Side-chain variants of a nanobody directed at Yersinia pestis TusE

The target, the sulfurtransferase TusE, has the sequence: MLEFEGRIIDTDAQGYLKNSTDWSEALAPVLAEQEGITLTEPHWEVVRFVRAFYQEFNTSPAIRMLVKAMAQKYGEEKGNSRYLYRLFPKGPAKQATKIAGLPKPVKCI

The starting nanobody has the sequence: QVQLVESGGGMVQPGGSLRLSCAASGFTSDKNIDSWVRRAPGKGPEWVSVIFSDGVTASYADSVEGRFTISRDNAKNTLYLQMNSLKPEDTALYYCARFDLSRPPYKGYWGQGTQVTVSS

Co-folded model of the target and the binder:
């Protein structure tokens, strides 16, 4: 669990939200700090994409799909695993999904 | 105006095959991700497959992998889903969707769906 704005936010042992309705753009930086990440606009580009993708397709992209989507959107400078691991050192798909308040990925796509 | 129109649904026996088509029109960007999503009777939407605009990078839900193949023909602006070895649990309304990556806010566009019924 974690405390936010005087509330207790329910999370699992790995830090994923148990209730997706608890997420907000104000909570996302707190989730990121639990991961050792200070959110910047480059991080937000990835987090917002992952969240929008999940809202449309009810699944989260794995690293290969995330790399391809970023390359297609922003070009190879941002569409490569080295760049994404620089933003999310413990795993771009995992950390971006967690910060976006989404369920732990079931399958890598 | 943008439009997605599905076709190719119908009734088929278990073990049979169908090929769904989705004609896309009015889109001005090639920065998109195309997908098939299905809704079985009394169920919420279930993601089936996704393909990127390169026509090569694709992924599938576990329940259909090995049986379904997504493809797209960029010259015809058409998305396809080849469905083989169909089972009764594949019965659903099948939607194509296009996720537009050209600029935030990212937006999904949906067709009206085509019915697939698998029964003896």
């Amino acid at each position: 669990m974690l405390e936010f704005e005087g509330r207790i936010i329910d999370t699992d042992a790995q830090g994923y939200l148990k209730n997706s309705t608890d997420w907000s753009e104000a909570l996302a930086p707190v989730l990121a700090e639990q991961e050792g990440i200070t959110l910047t606009e480059p991080h937000w580009e990835v987090v917002r994409f992952v969240r929008a993708f999940y809202q449309e397709f009810n699944t989260s992209p794995a690293i290969r799909m995330l790399v391809k989507a970023m390359a297609q959107k922003y070009g190879e400078e941002k569409g490569n695993s080295r760049y994404l691991y620089r933003l999310f050192p413990k795993g771009p798909a995992k950390q971006a999904t967690k910060i976006a308040g989404l369920p732990k990925p079931v399958k890598c796509i | 105006q943008v439009q997605l129109v599905e076709s190719g649904g119908g009734m088929v026996q278990p073990g049979g095959s169908l090929r769904l088509s989705c004609a896309a029109s009015g889109f001005t960007s090639d920065k998109n991700i195309d997908s098939w999503v299905r809704r079985a009777p009394g169920k919420g939407p279930e993601w089936v497959s996704v393909i990127f605009s390169d026509g090569v990078t694709a992924s599938y839900a576990d329940s259909v992998e090995g049986r379904f193949t997504i493809s797209r023909d960029n010259a015809k602006n058409t998305l396809y889903l080849q469905m083989n070895s169909l089972k009764p649990e594949d019965t659903a309304l099948y939607y194509c969707a296009r996720f537009d990556l050209s600029r935030p806010p990212y937006k999904g566009y949906w067709g009206q769906g085509t019915q697939v019924t698998v029964s003896s």

The site is largely helical. Target residues F49, A52, F53, F57 and M65 form a hydrophobic patch, bordered by the polar E56, R64, K68, Q72 and K73. Numbering is sequential along each chain, not by an antibody scheme. All structures and binding effects here are computed, not measured. Each variant is built on and compared with the best design so far, called the reference.

The first variant makes the change F52->R in CDR2, where the phenylalanine rests against target M65, K68 and A69. Introducing it is predicted to lower binding. No reliable pose emerges, but a positive charge plausibly suits neither the methionine nor the nearby lysine.

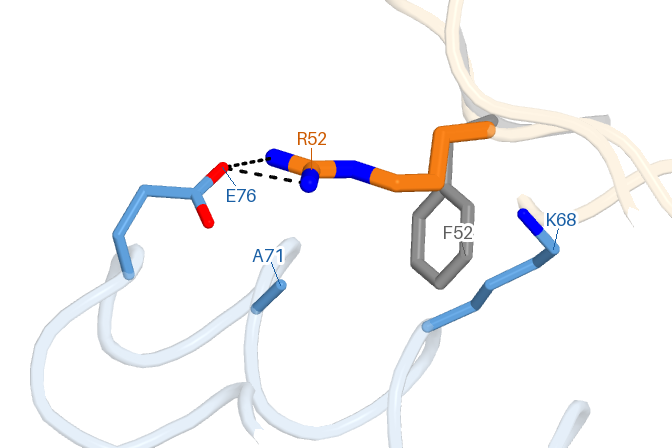
F52->R near target K68, A71 and E76, with the old binder overlaid on the new pose, the old side chain gray, the new one orange and target residues blue. Only one of the repeated predictions is pictured each time, with dashes for its possible hydrogen bonds; the description keeps to bonds found in a majority of the models.

S102->G removes a CDR3 side chain from a residue whose backbone hydrogen-bonds to target K73. The predicted affinity roughly equals that of the reference, which is retained. A backbone bond needs no side chain, although the pose is too uncertain to show whether this one survives.

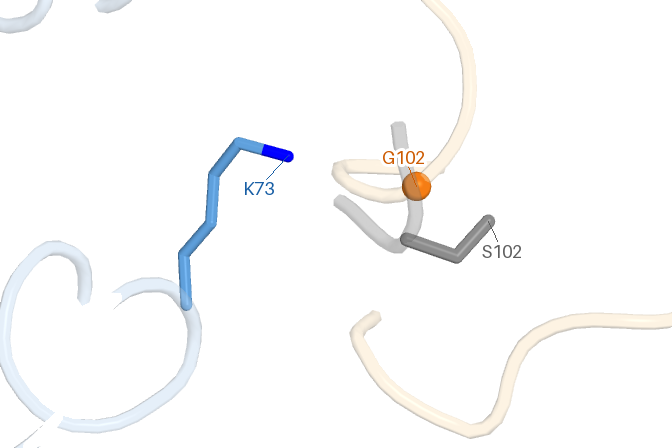
S102->G beside target K73.

F52->L and F99->L replace two rings, the first lying on target M65, K68 and A69, the second, in CDR3, on target F49, A52, F53, E56 and F57. The pair registers in the predictions as a possible affinity gain and is carried forward. L52 keeps its partners, while L99 retains target A52 and E56. Binder I33 and V50 now reach target F57, although binder D54 loses its salt bridge to K68. Smaller hydrophobic side chains may let the surfaces settle together, but neither change can be credited alone.

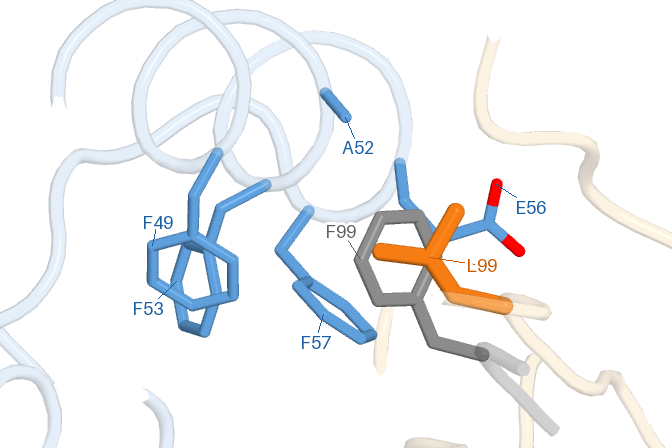
F99->L among target F49, A52, F53, E56 and F57.

The next variant combines N32->Y in CDR1, where the backbone bonds to target Q72, with A58->I in CDR2, where the alanine has no stable contact. The predicted effect is stronger binding, and both changes enter the reference. Y32 keeps the bond, I58 makes a backbone bond to target R64, and binder V50 meets target I109. Since both changed residues bond through the main chain, the benefit may lie in loop shape.

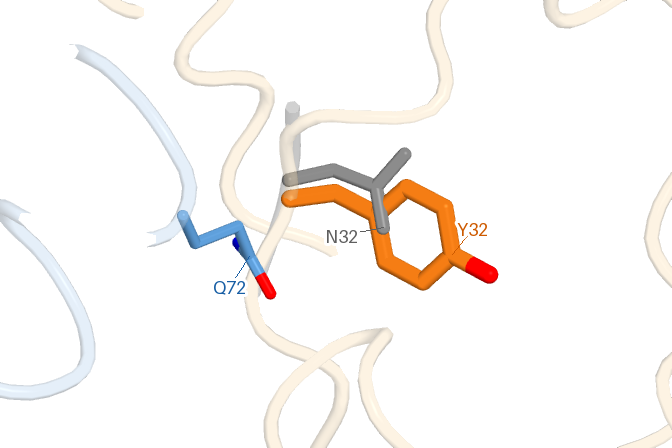
N32->Y beside target Q72.

R98->F and G108->K alter two CDR3 residues that only graze target E56. Introducing them is predicted to lower binding sharply, and no dependable pose results. Losing an arginine near an acid, or a glycine that permits unusual backbone angles, could be responsible.

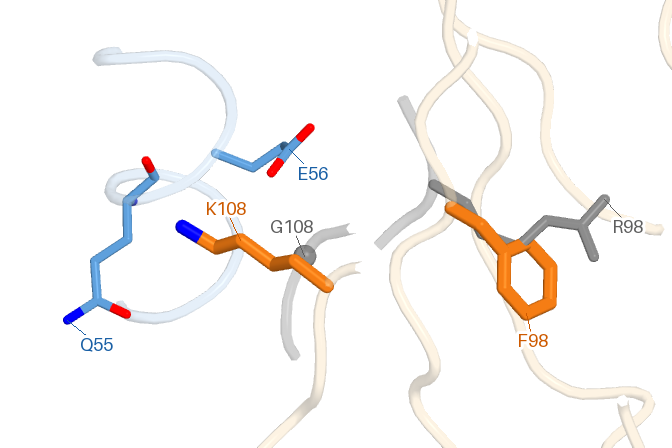
G108->K and R98->F near target Q55 and E56.

I33->W and S53->N change a CDR1 residue nestled against target F49, F53 and F57 and a CDR2 residue hydrogen-bonded to target Q72. The computed affinity trails that of the reference by a wide margin. The complex cannot be placed with confidence, so crowding of the aromatic patch by tryptophan is only a plausible cause.

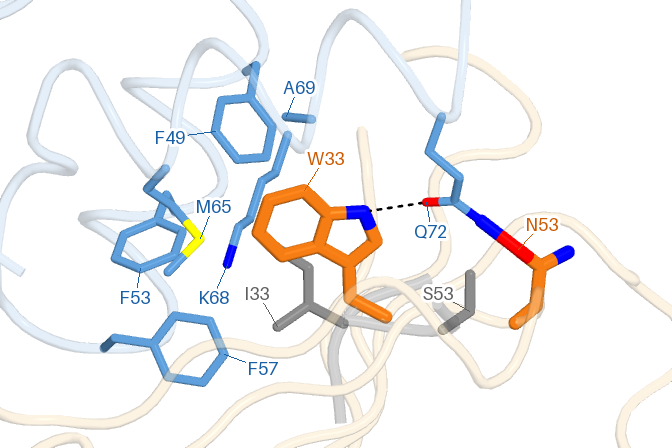
I33->W and S53->N with target F49, F53, F57 and Q72.

S59->I enlarges a CDR2 residue at the fringe of target R64, M65 and I109. The prediction flags a possible large loss of affinity. The isoleucine contacts M65 and I109, but binder T57 and V50 lose their respective contacts with these residues, and binder I58 loses its bond to R64. The branched side chain appears to displace its neighbours.

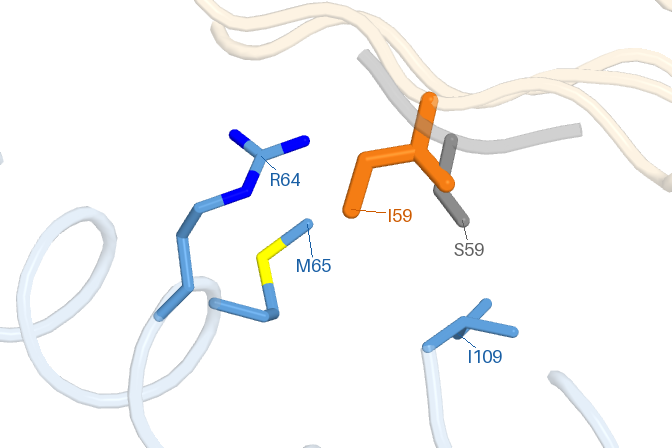
S59->I among target R64, M65 and I109.

G108->A adds a methyl group where CDR3 brushes target E56. Binding is expected to be neither stronger nor weaker, and the glycine stays. The alanine leans on E56, perhaps offsetting contacts lost elsewhere with target I109 and R64. Glycine thus seems dispensable here, so the earlier loss more probably reflects the lysine, R98->F or both.

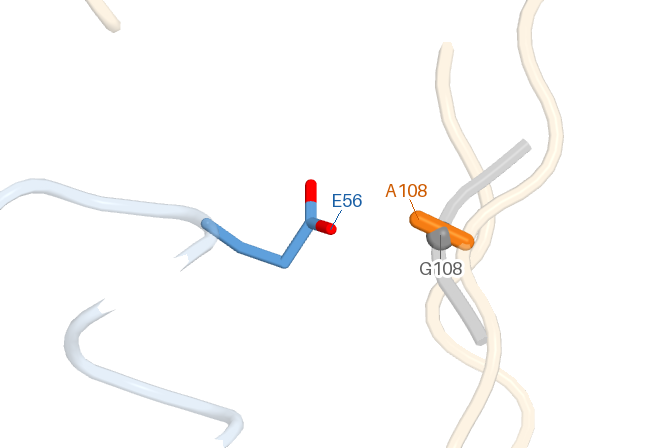
G108->A beside target E56.

I33->M and I58->D replace the isoleucine on target F49, F53 and F57 and the one whose backbone bonds to target R64. Introducing both is expected to lower binding. D58 keeps the bond, while M33 exchanges target F57 for M65, which binder L52 and T57 cease to touch. Isoleucine may fit the aromatic patch better, though the aspartate could share the cost.

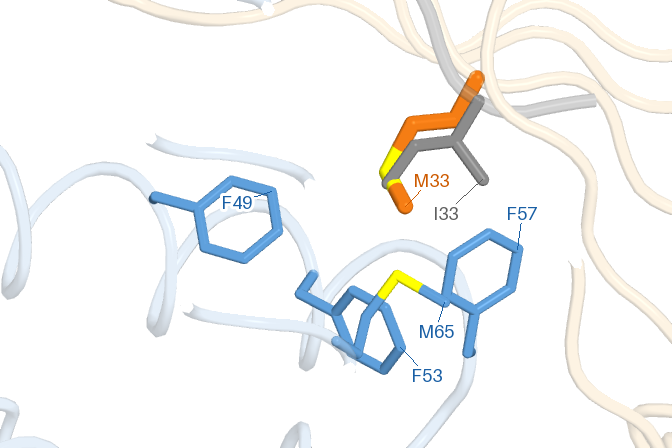
I33->M among target F49, F53, F57 and M65.

K31->Q and S53->Y involve a CDR1 lysine lying against target K73 and the serine bonded to target Q72. The modelled affinity about matches that of the reference, which stands. Q31 still touches K73 and bonds to the backbone of Q72, while Y53 keeps only its main-chain bond to Q72. Polar gains and losses may cancel at this edge.

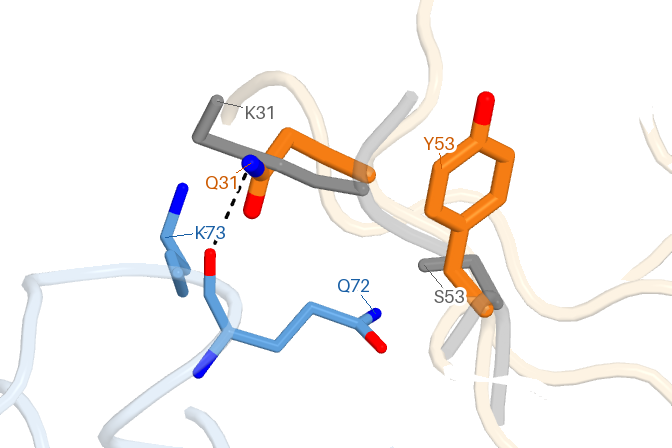
K31->Q and S53->Y beside target Q72 and K73.

R103->P replaces a CDR3 arginine in marginal contact with target K73. It is flagged as a possible gain in computed affinity and joins the reference. The proline is equally peripheral, but in the binder framework V37 now meets target F57 and P45 engages target N58, while some CDR1 contacts lapse. Stiffening the loop, or removing a positive charge near K73, may favor this shifted seating.

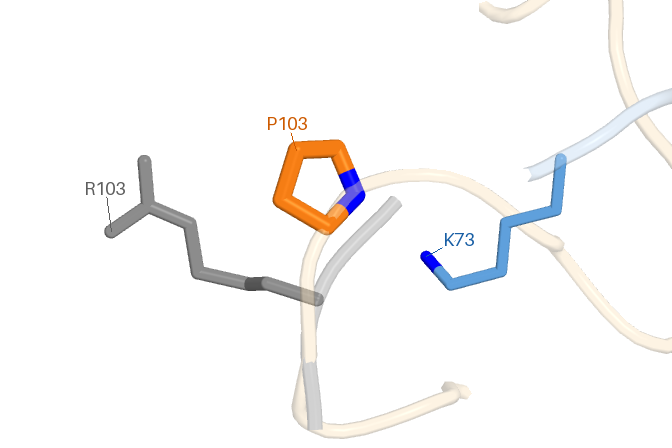
R103->P near target K73.

S102->G is now made beside the new proline, with the serine backbone still bonded to target K73. The predicted effect is weaker binding, so serine is kept. The bond persists, but the framework contacts gained with the proline disappear. Glycine, neutral in the starting loop, may here relax a conformation that proline supports.

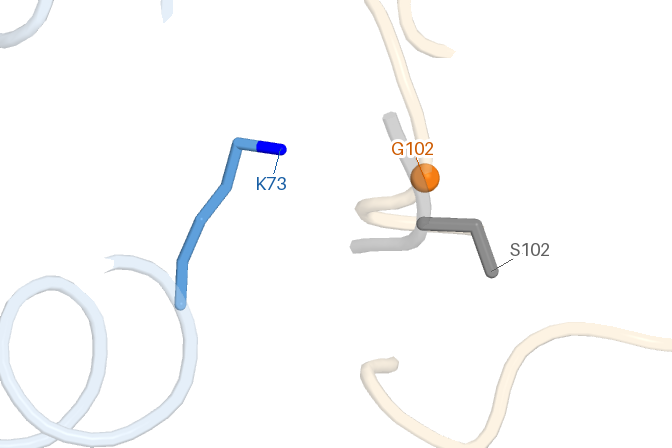
S102->G with target K73.

L101->D puts an acid in place of a CDR3 leucine that touches target F49 and bonds through its backbone to target K73. Introducing it is predicted to leave binding essentially intact, and it is not adopted. The aspartate forms a salt bridge with K73 but leaves F49, apparently an even trade.

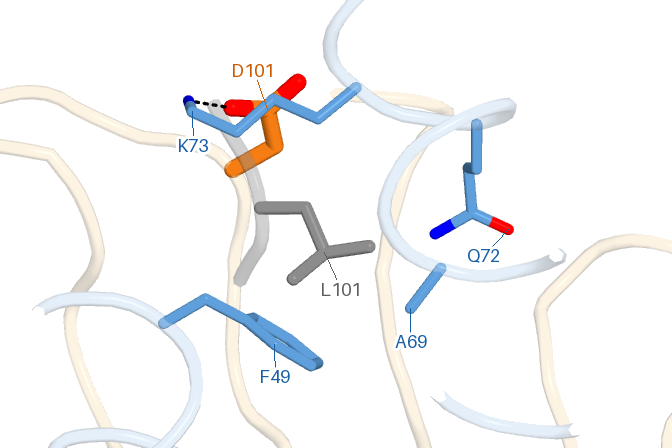
L101->D among target F49, A69, Q72 and K73.

I58->T and Y106->F alter the residue bonded to target R64 and a CDR3 ring lying on target F49, A52 and K73. The expected affinity is about that of the reference, which is unchanged. T58 preserves the backbone bond, and F106 stays on F49 and A52 without K73, suggesting that the ring matters more than its hydroxyl.

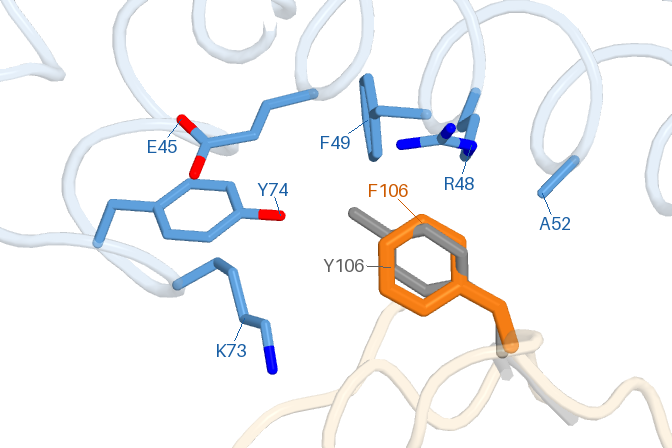
Y106->F with target R48, F49, A52, K73 and Y74.

P104->G frees the backbone at a CDR3 position with no persistent target contact. Binding is predicted to become stronger, and the change is kept. G104 gains a backbone bond to target K73 as binder L101 loses its own. Binder I33 and L52 gain contact with target M65, and binder V50 with target F53. Flexibility here may let the loop turn toward K73 while the hydrophobic surfaces close up.

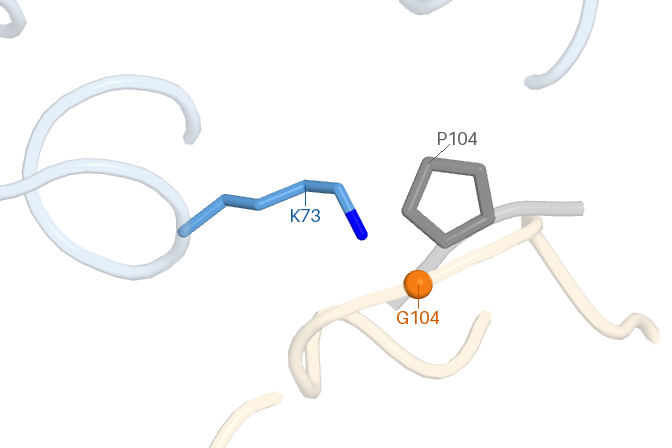
P104->G beside target K73.

The best design carries N32->Y, F52->L, A58->I, F99->L, R103->P and P104->G. Its interface is confidently modelled, and its predicted binding is far better than that of the starting nanobody. Its sequence is: QVQLVESGGGMVQPGGSLRLSCAASGFTSDKYIDSWVRRAPGKGPEWVSVILSDGVTISYADSVEGRFTISRDNAKNTLYLQMNSLKPEDTALYYCARLDLSPGPYKGYWGQGTQVTVSS

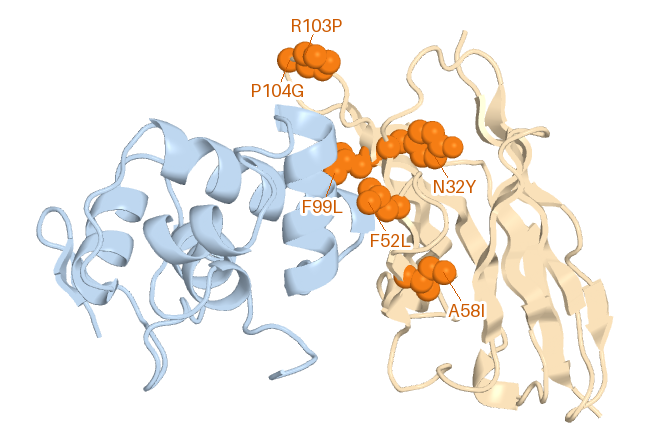
The final complex, with the target pale blue, the binder pale orange and side chains that differ from the start as orange spheres.

The predictions favor a binder that covers the target's hydrophobic patch with moderately sized aliphatic side chains, namely I33, V50, L52 and L99, supported by a ring at binder position 106 and by framework V37 and W47 on target F57. At the polar border they favor hydrogen bonds from binder S53 to target Q72, from binder W110 to target E56, and from the CDR3 backbone to target K73, best presented by S102, P103 and G104. They disfavor arginine at binder position 52, isoleucine at 59, and glycine at 102 once proline follows it. Replacing I33 with tryptophan or methionine, or combining F98 with K108, also looks unfavorable, although that evidence comes only from paired changes.